# An antibody Fv against a bacterial sulfur carrier

A lone tryptophan sits on a strand of our target, in a site that also takes in helices and a proline-containing tail. The protein is the molybdopterin synthase sulfur carrier subunit from Nocardioides.

Here is the target: MNETEVIRVRYWAAARSAAGVAEETVAVPGPVSLTALREELLARHPDGRLGDVVKVCSVLVGDRPVSSGDPAEVVVRPGETVEFLPPFAGG

And here is the starting Fv: VH: QVQLQESGPGLVKPSETLSLTCTVSGFSITDTLWHWVRQAPGKGLEWLGVIYYRGITSYNTPFTSRLTISVDTSKNQFSLKLSSVTAADTAVYYCARDDDDTPGHWGQGTLVTVSS VL: EIVLTQSPDFQSVTPKEKVTITCRASQSVSDFLHWYQQKPDQSPKLLIKHATTLESGIPSRFSGSGSGTDFTLTINSLEAEDAATYYCQQTLSTPYTFGQGTKLEIK

Structure prediction before any mutation:
Amino acid sequence: MNETEVIRVRYWAAARSAAGVAEETVAVPGPVSLTALREELLARHPDGRLGDVVKVCSVLVGDRPVSSGDPAEVVVRPGETVEFLPPFAGG
Amino acid sequence: QVQLQESGPGLVKPSETLSLTCTVSGFSITDTLWHWVRQAPGKGLEWLGVIYYRGITSYNTPFTSRLTISVDTSKNQFSLKLSSVTAADTAVYYCARDDDDTPGHWGQGTLVTVSS
Amino acid sequence: EIVLTQSPDFQSVTPKEKVTITCRASQSVSDFLHWYQQKPDQSPKLLIKHATTLESGIPSRFSGSGSGTDFTLTINSLEAEDAATYYCQQTLSTPYTFGQGTKLEIK
């Protein structure tokens, strides 16, 4: 028996305003890229505001900041939390 | 009802560290972000920085070397330390709650004078 | 850093007049532009969120418009209690920034 697993998404500041909620969940069958997760979240929020904000957000996956680099290579696993924060210069 | 109250010394000598605490009541410090803003006498508003309750901060560019914002979740407080102050740091200092994406609830402000 | 430039810096106004204050951003802030009112010896008070949304308890004579880089705060029929300094603020990206302020005084 397989249970659906989820990624928890938390929004702060402009991202919270753009999403209209403080958090949401995304059901996933296994690991996904941060790019794929962002695409799913943007599809849920089609007014374009979240798209403008995530371009400048800092991102945490669990307790770890996502460094500069290709978001397609950042993996998010079921059970993890992704947080969208204002751009922070050091964490 | 959310209330914010700034506290700390109103007079600080040049070259010393300005230290302020914001005490939050009626709302958990872990549920949003928190700001410090200041206003020199007769001047405009100047954003200093913001803190996420797990300790991650963003500071306004001129202050990155002198400013520390910290949080104490057990006391529901967050604090500001500004080192190496000069007369240019004389201002009213405000703490504020981030209301989703704007500082929407503000303390009354506290005047800090930097003088010999 | 996103610079916000308000116009005018100062305006002397007569009650019942329509007043317009502008805020121009050095790059797009989408609708993450907000307006504050500050009276002497008081904390700033949020008037308008997201360029156009009037905060609860703010009189309907206040309105906001614009998106991107050009924004306007309008007071349709000025009352004496509206004499204050007005600030725009952007919160799309840190450092968050304020405009330099617009002071309104009663003639």

Nobody has measured binding here; every structure and effect we discuss is a computed prediction. Numbering runs sequentially along each chain. Antibody residues are labelled heavy or light, and unlabelled residues belong to the target. Each variant is compared with the parent sequence, the best design up to that point.

## The tail and the neighbouring strands

Let's begin with light Y96T, at a CDR-L3 tyrosine that only grazes A13 and P86. We would expect this variant to bind more weakly than the parent sequence. Threonine makes no lasting contact. Heavy D100 trades its backbone hydrogen bond with A13 for a salt bridge to R16, and heavy D101 loses its hydrogen bond to S17. Perhaps the tyrosine helps position CDR-H3.

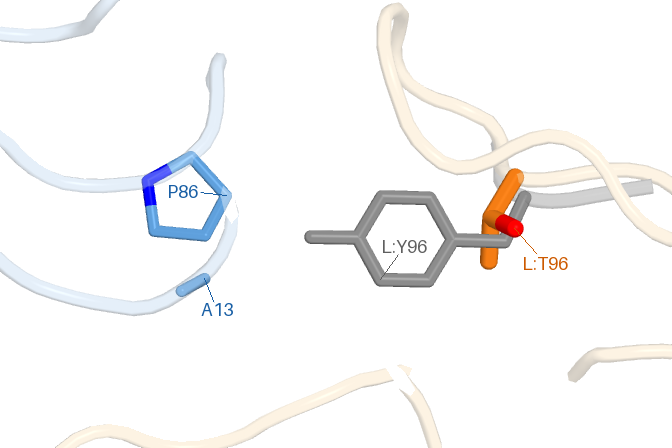
Light Y96T near target A13 and P86, with the old side chain gray, the new one orange and target residues blue. The close-ups each come from a single predicted structure, whose polar contacts are dashed; only those that persist from model to model count as bonds in the text.

Next is heavy T30S + S58F. The threonine brushes W12, while the serine lies against F88 and hydrogen-bonds to the P87 backbone. Predicted binding is worse than the parent's. Heavy S30 skims R10 and W12, and heavy F58 covers P86, P87 and F88 without that hydrogen bond. Heavy D100 also loses its bond to A13. The extra packing may not repay the lost bonds, though we can't separate the substitutions.

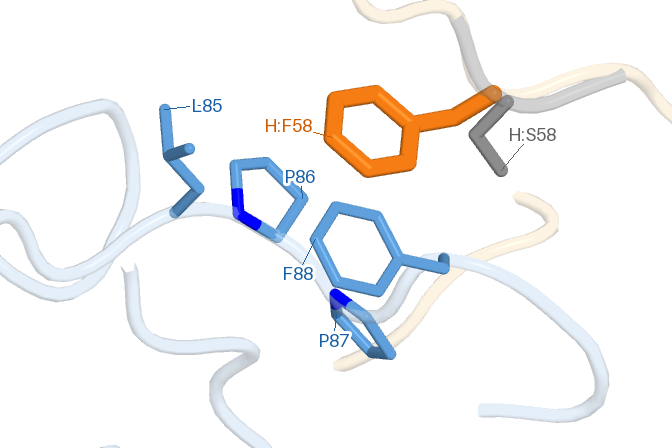
Heavy S58F beside target L85, P86, P87 and F88.

Heavy Y53W enlarges a CDR-H2 ring at the fringe of R10 and W12. With this substitution, binding is likely to be poorer. The tryptophan finds no stable partner, so its bulk may fit badly here, even though heavy R54 is no longer near the like charge of R10.

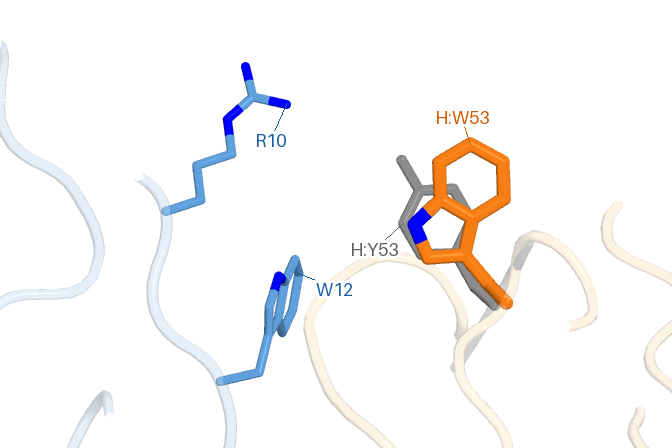
Heavy Y53W near target R10 and W12.

Heavy I56L reshapes a CDR-H2 side chain resting on L60 and F88. We would expect tighter binding than the parent's. Leucine keeps both partners, heavy Y52 now reaches L60, and heavy R54 no longer crowds R10. Moving the branch point plausibly lets the loop settle onto this hydrophobic patch. We carry the substitution forward.

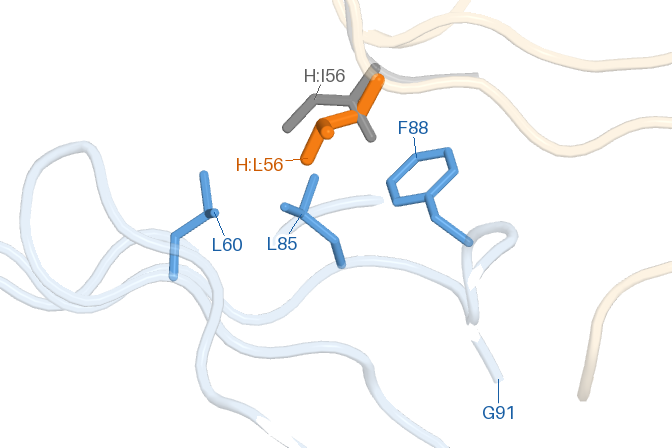
Heavy I56L with target L60, L85 and F88.

## From the helical edge across to the tail

Light S30N changes a CDR-L1 serine that hydrogen-bonds to D52. Modelled binding is better than the parent's. Asparagine keeps that bond, and light D31 now packs against its salt-bridge partner, R49. The longer amide may give the loop more comfortable spacing from the helix. This joins the parent sequence.

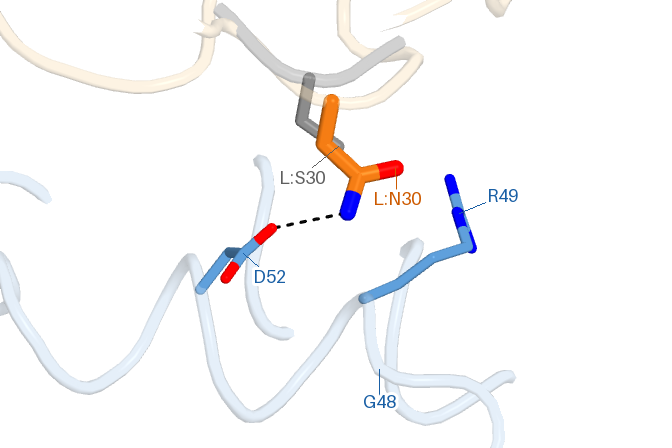
Light S30N beside target G48, R49 and D52.

Light Y96W returns to the tyrosine skirting A13 and P86. If we make this change, binding is likely to be poorer. Tryptophan holds no steady contact, and heavy D100 again swaps its A13 bond for the R16 salt bridge. Since smaller and larger residues both disturb CDR-H3, tyrosine's particular shape probably matters.

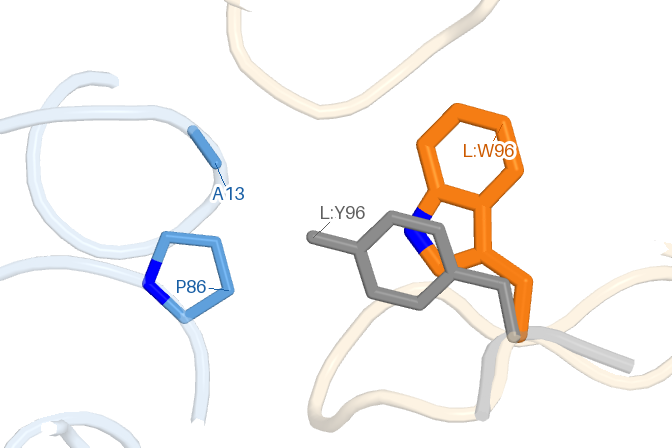
Light Y96W near target A13 and P86.

Now take heavy Y52T + light S93K. The tyrosine nestles among W12, L60, L85 and F88 and hydrogen-bonds to E83; the serine touches V56. We would expect far weaker binding. Threonine scarcely reaches L85, lysine stays on V56, and heavy D100 loses its A13 bond. The missing ring is the likelier cause, but this pair doesn't isolate it.

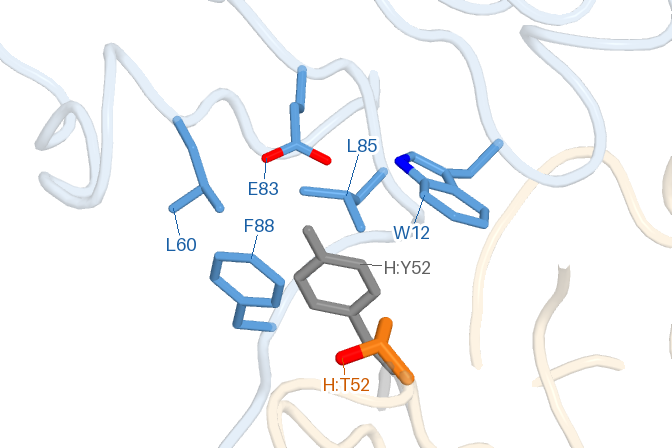
Heavy Y52T among target W12, L60, E83, L85 and F88.

Light T94I replaces a CDR-L3 threonine that leans on P87 and hydrogen-bonds to its backbone. Computed binding is far worse than the parent's. Isoleucine contacts P86 and P87 but makes no hydrogen bond, while heavy Y53 loses its packing on W12 and light S93 on V56. The hydroxyl probably holds the tail in register.

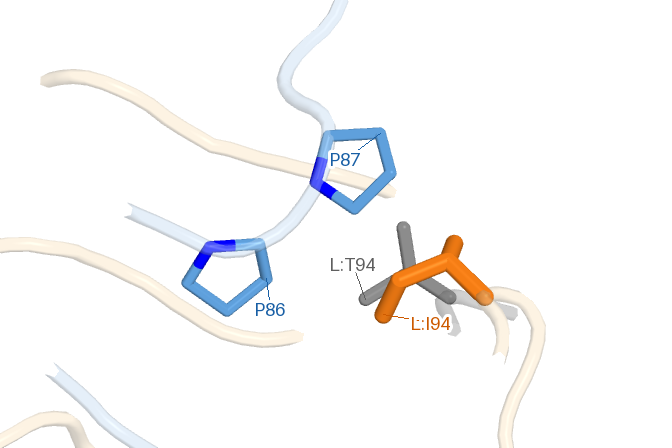
Light T94I against target P86 and P87.

## The helical face

Light L92D puts a carboxylate where a CDR-L3 leucine meets V53. Binding is likely to be much poorer. The complex can't be placed reliably, so we have no new contacts to read. Burying a charge against valine would presumably be costly.

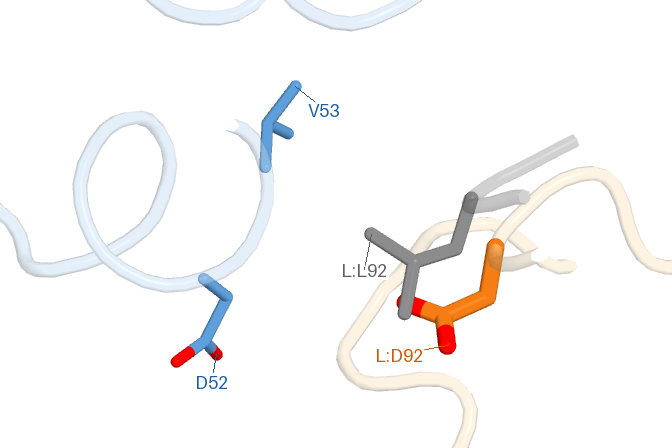
Light L92D, overlaid on the parent's pose, near target D52 and V53.

Light F32Y adds a hydroxyl to the CDR-L1 ring lying among A14, R49 and V53. We would expect this variant to bind far more weakly. Tyrosine still touches A14 and V53, and it hydrogen-bonds to R49 and the A14 backbone. Yet neither it nor light D31 now packs against R49, and light L92 leaves V53. Satisfying the hydroxyl seems to disrupt the surrounding fit.

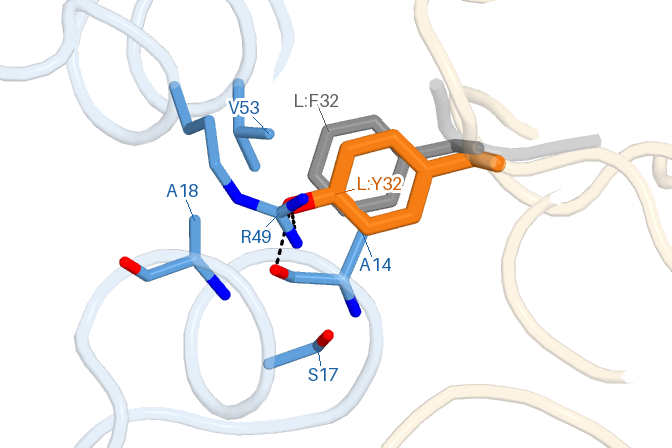
Light F32Y among target A14, S17, A18, R49 and V53.

Heavy D100R reverses the charge of a CDR-H3 residue that lies along R16 and shares a backbone hydrogen bond with A13. Predicted binding is worse than the parent's. Those contacts go, leaving arginine close to R16, and heavy Y52 slips off L60. Charge repulsion is the natural suspect.

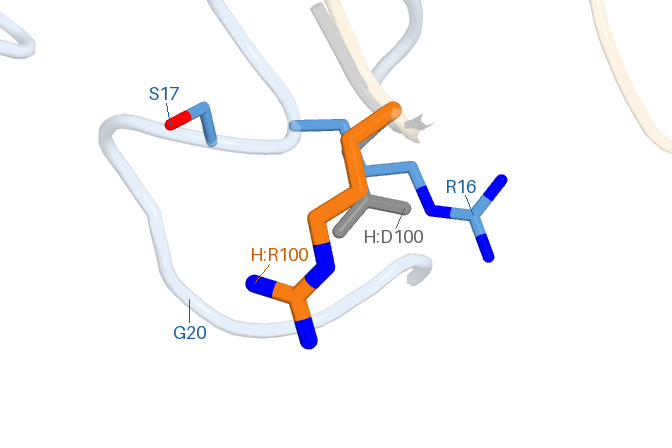
Heavy D100R near target R16 and S17.

## The strands and the flanking helices

Heavy Y52R revisits the ring that spans W12, L60, L85 and F88 and bonds to E83. Binding is likely to be far poorer. Arginine retains W12 and forms a salt bridge with E83, but approaches R10. Heavy R54 loses its own E83 bridge and heavy D101 its S17 bond, although light L92 gains V56. Like threonine, arginine apparently can't fill this hydrophobic patch.

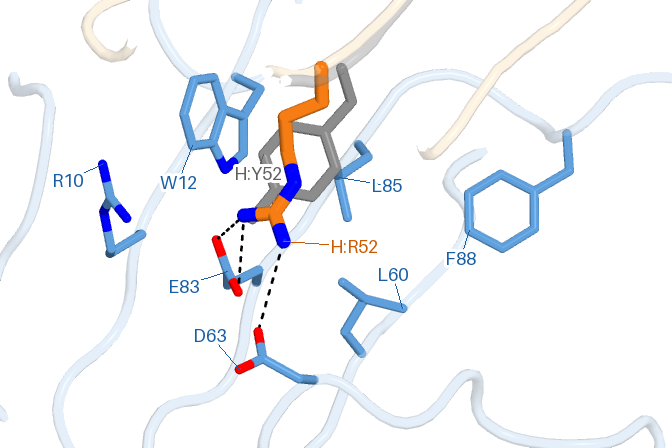
Heavy Y52R among target R10, W12, L60, E83, L85 and F88.

Consider heavy P103F + light S93M. The CDR-H3 proline has no persistent target contact, and the CDR-L3 serine sits on V56. We would expect the pair to bind more tightly than the parent sequence. Phenylalanine likewise stays clear of the target, while methionine spans V56 and P87. Light L92 gains V56, heavy D98 gains A13, and heavy D100 gains S17 while losing its A13 bond. Heavy Y53 stops packing on W12, as does heavy D101 on S17.

Methionine may help by linking helix and tail, or phenylalanine by reshaping CDR-H3; we can't divide the credit. Both go forward.

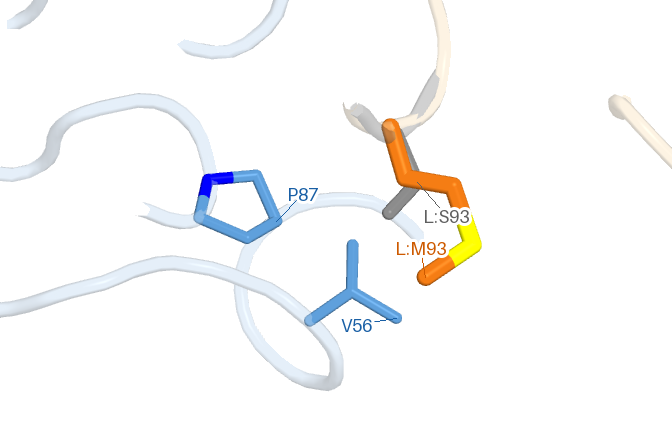
Light S93M beside target V56 and P87.

Light H50Y replaces the CDR-L2 histidine that hydrogen-bonds to S17. Modelled binding is far worse than the new parent's. Tyrosine presses against S17 without bonding to it, and heavy D101 loses its S17 bond too. The larger ring probably crowds a small polar network.

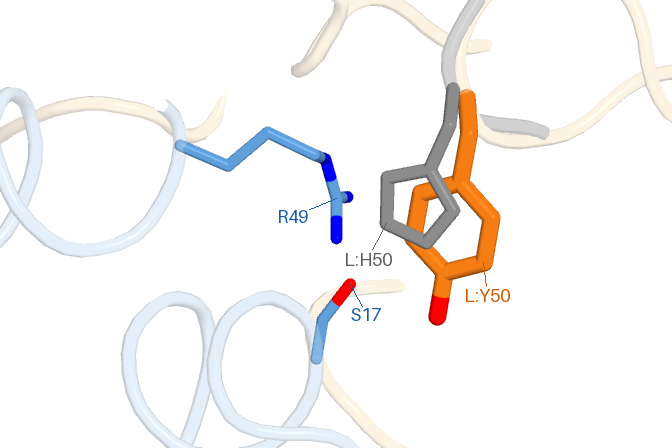
Light H50Y near target S17 and R49.

Light M93F puts a ring in place of the methionine touching V56 and P87. Binding is likely to be comparable, and the parent sequence stays. Phenylalanine keeps only V56, and light L92 loses its V56 contact. The lost contacts may matter little, or something they don't reveal compensates.

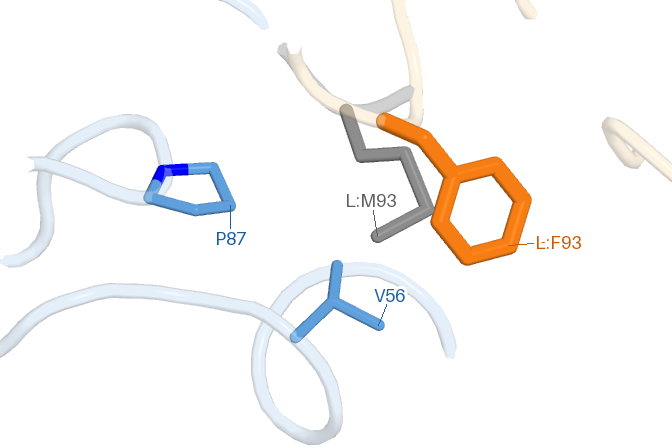
Light M93F beside target V56 and P87.

Light T91A + L92D changes a threonine that grazes A14 and the leucine now covering V53 and V56. We would expect much weaker binding. Alanine still grazes A14, but aspartate hardly reaches V56. Light N30 loses its D52 bond, light D31 its packing on R49, and light M93 its contact with P87. Since the aspartate alone fares badly in an earlier parent, it probably drives this result.

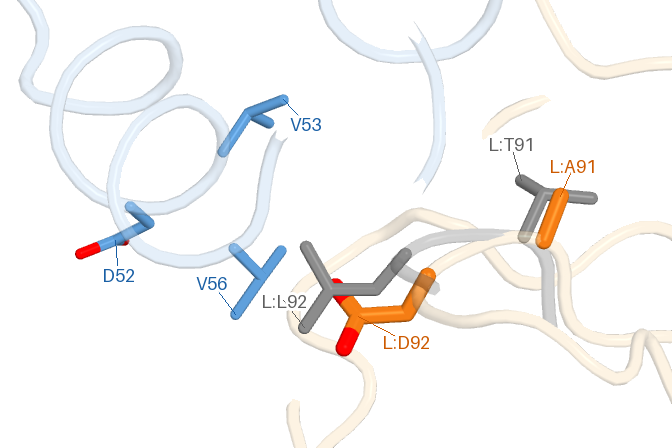
Light T91A + L92D with target D52, V53 and V56.

## The whole interface

The best design carries heavy I56L + P103F and light S30N + S93M. It is predicted to bind far better than the starting Fv, with a confidently modelled interface.

Its sequence is: VH: QVQLQESGPGLVKPSETLSLTCTVSGFSITDTLWHWVRQAPGKGLEWLGVIYYRGLTSYNTPFTSRLTISVDTSKNQFSLKLSSVTAADTAVYYCARDDDDTFGHWGQGTLVTVSS VL: EIVLTQSPDFQSVTPKEKVTITCRASQSVNDFLHWYQQKPDQSPKLLIKHATTLESGIPSRFSGSGSGTDFTLTINSLEAEDAATYYCQQTLMTPYTFGQGTKLEIK

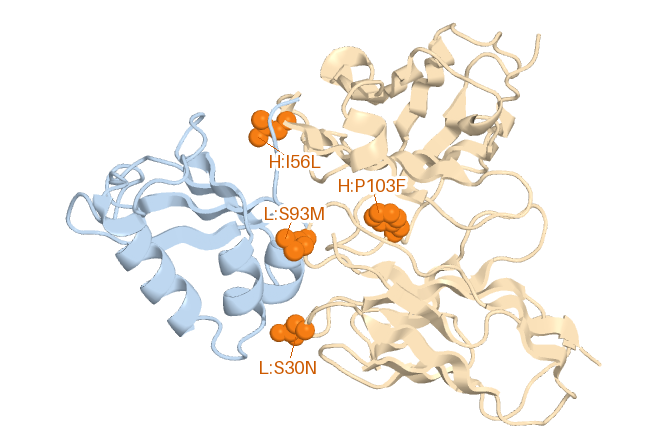
The final complex, with the target pale blue, the binder pale orange and side chains that differ from the start as orange spheres.

So what does this target want? Over W12, L60, L85 and F88, the predictions favor tyrosine at heavy 52, offering both a broad ring and a hydroxyl for E83, with leucine at heavy 56 beside it. At the tail they favor threonine at light 94, bonded to the P87 backbone.

Along the helices, they favor phenylalanine at light 32 and leucine at light 92 against V53, while light 93 takes methionine or phenylalanine about equally. Polar partners surround that packing: asparagine at light 30 for D52, aspartate at light 31 for R49, histidine at light 50 for S17, and an acidic CDR-H3 by R16 and S17. The tyrosines at light 96 and heavy 53 are preferred to the replacements tried, despite their slight contact.

The predictions argue against charge on the hydrophobic patches, arginine next to R16, and trading established hydrogen bonds for bulk at light 50 or 94. At light 32, they favor preserving the packing over adding hydrogen bonds.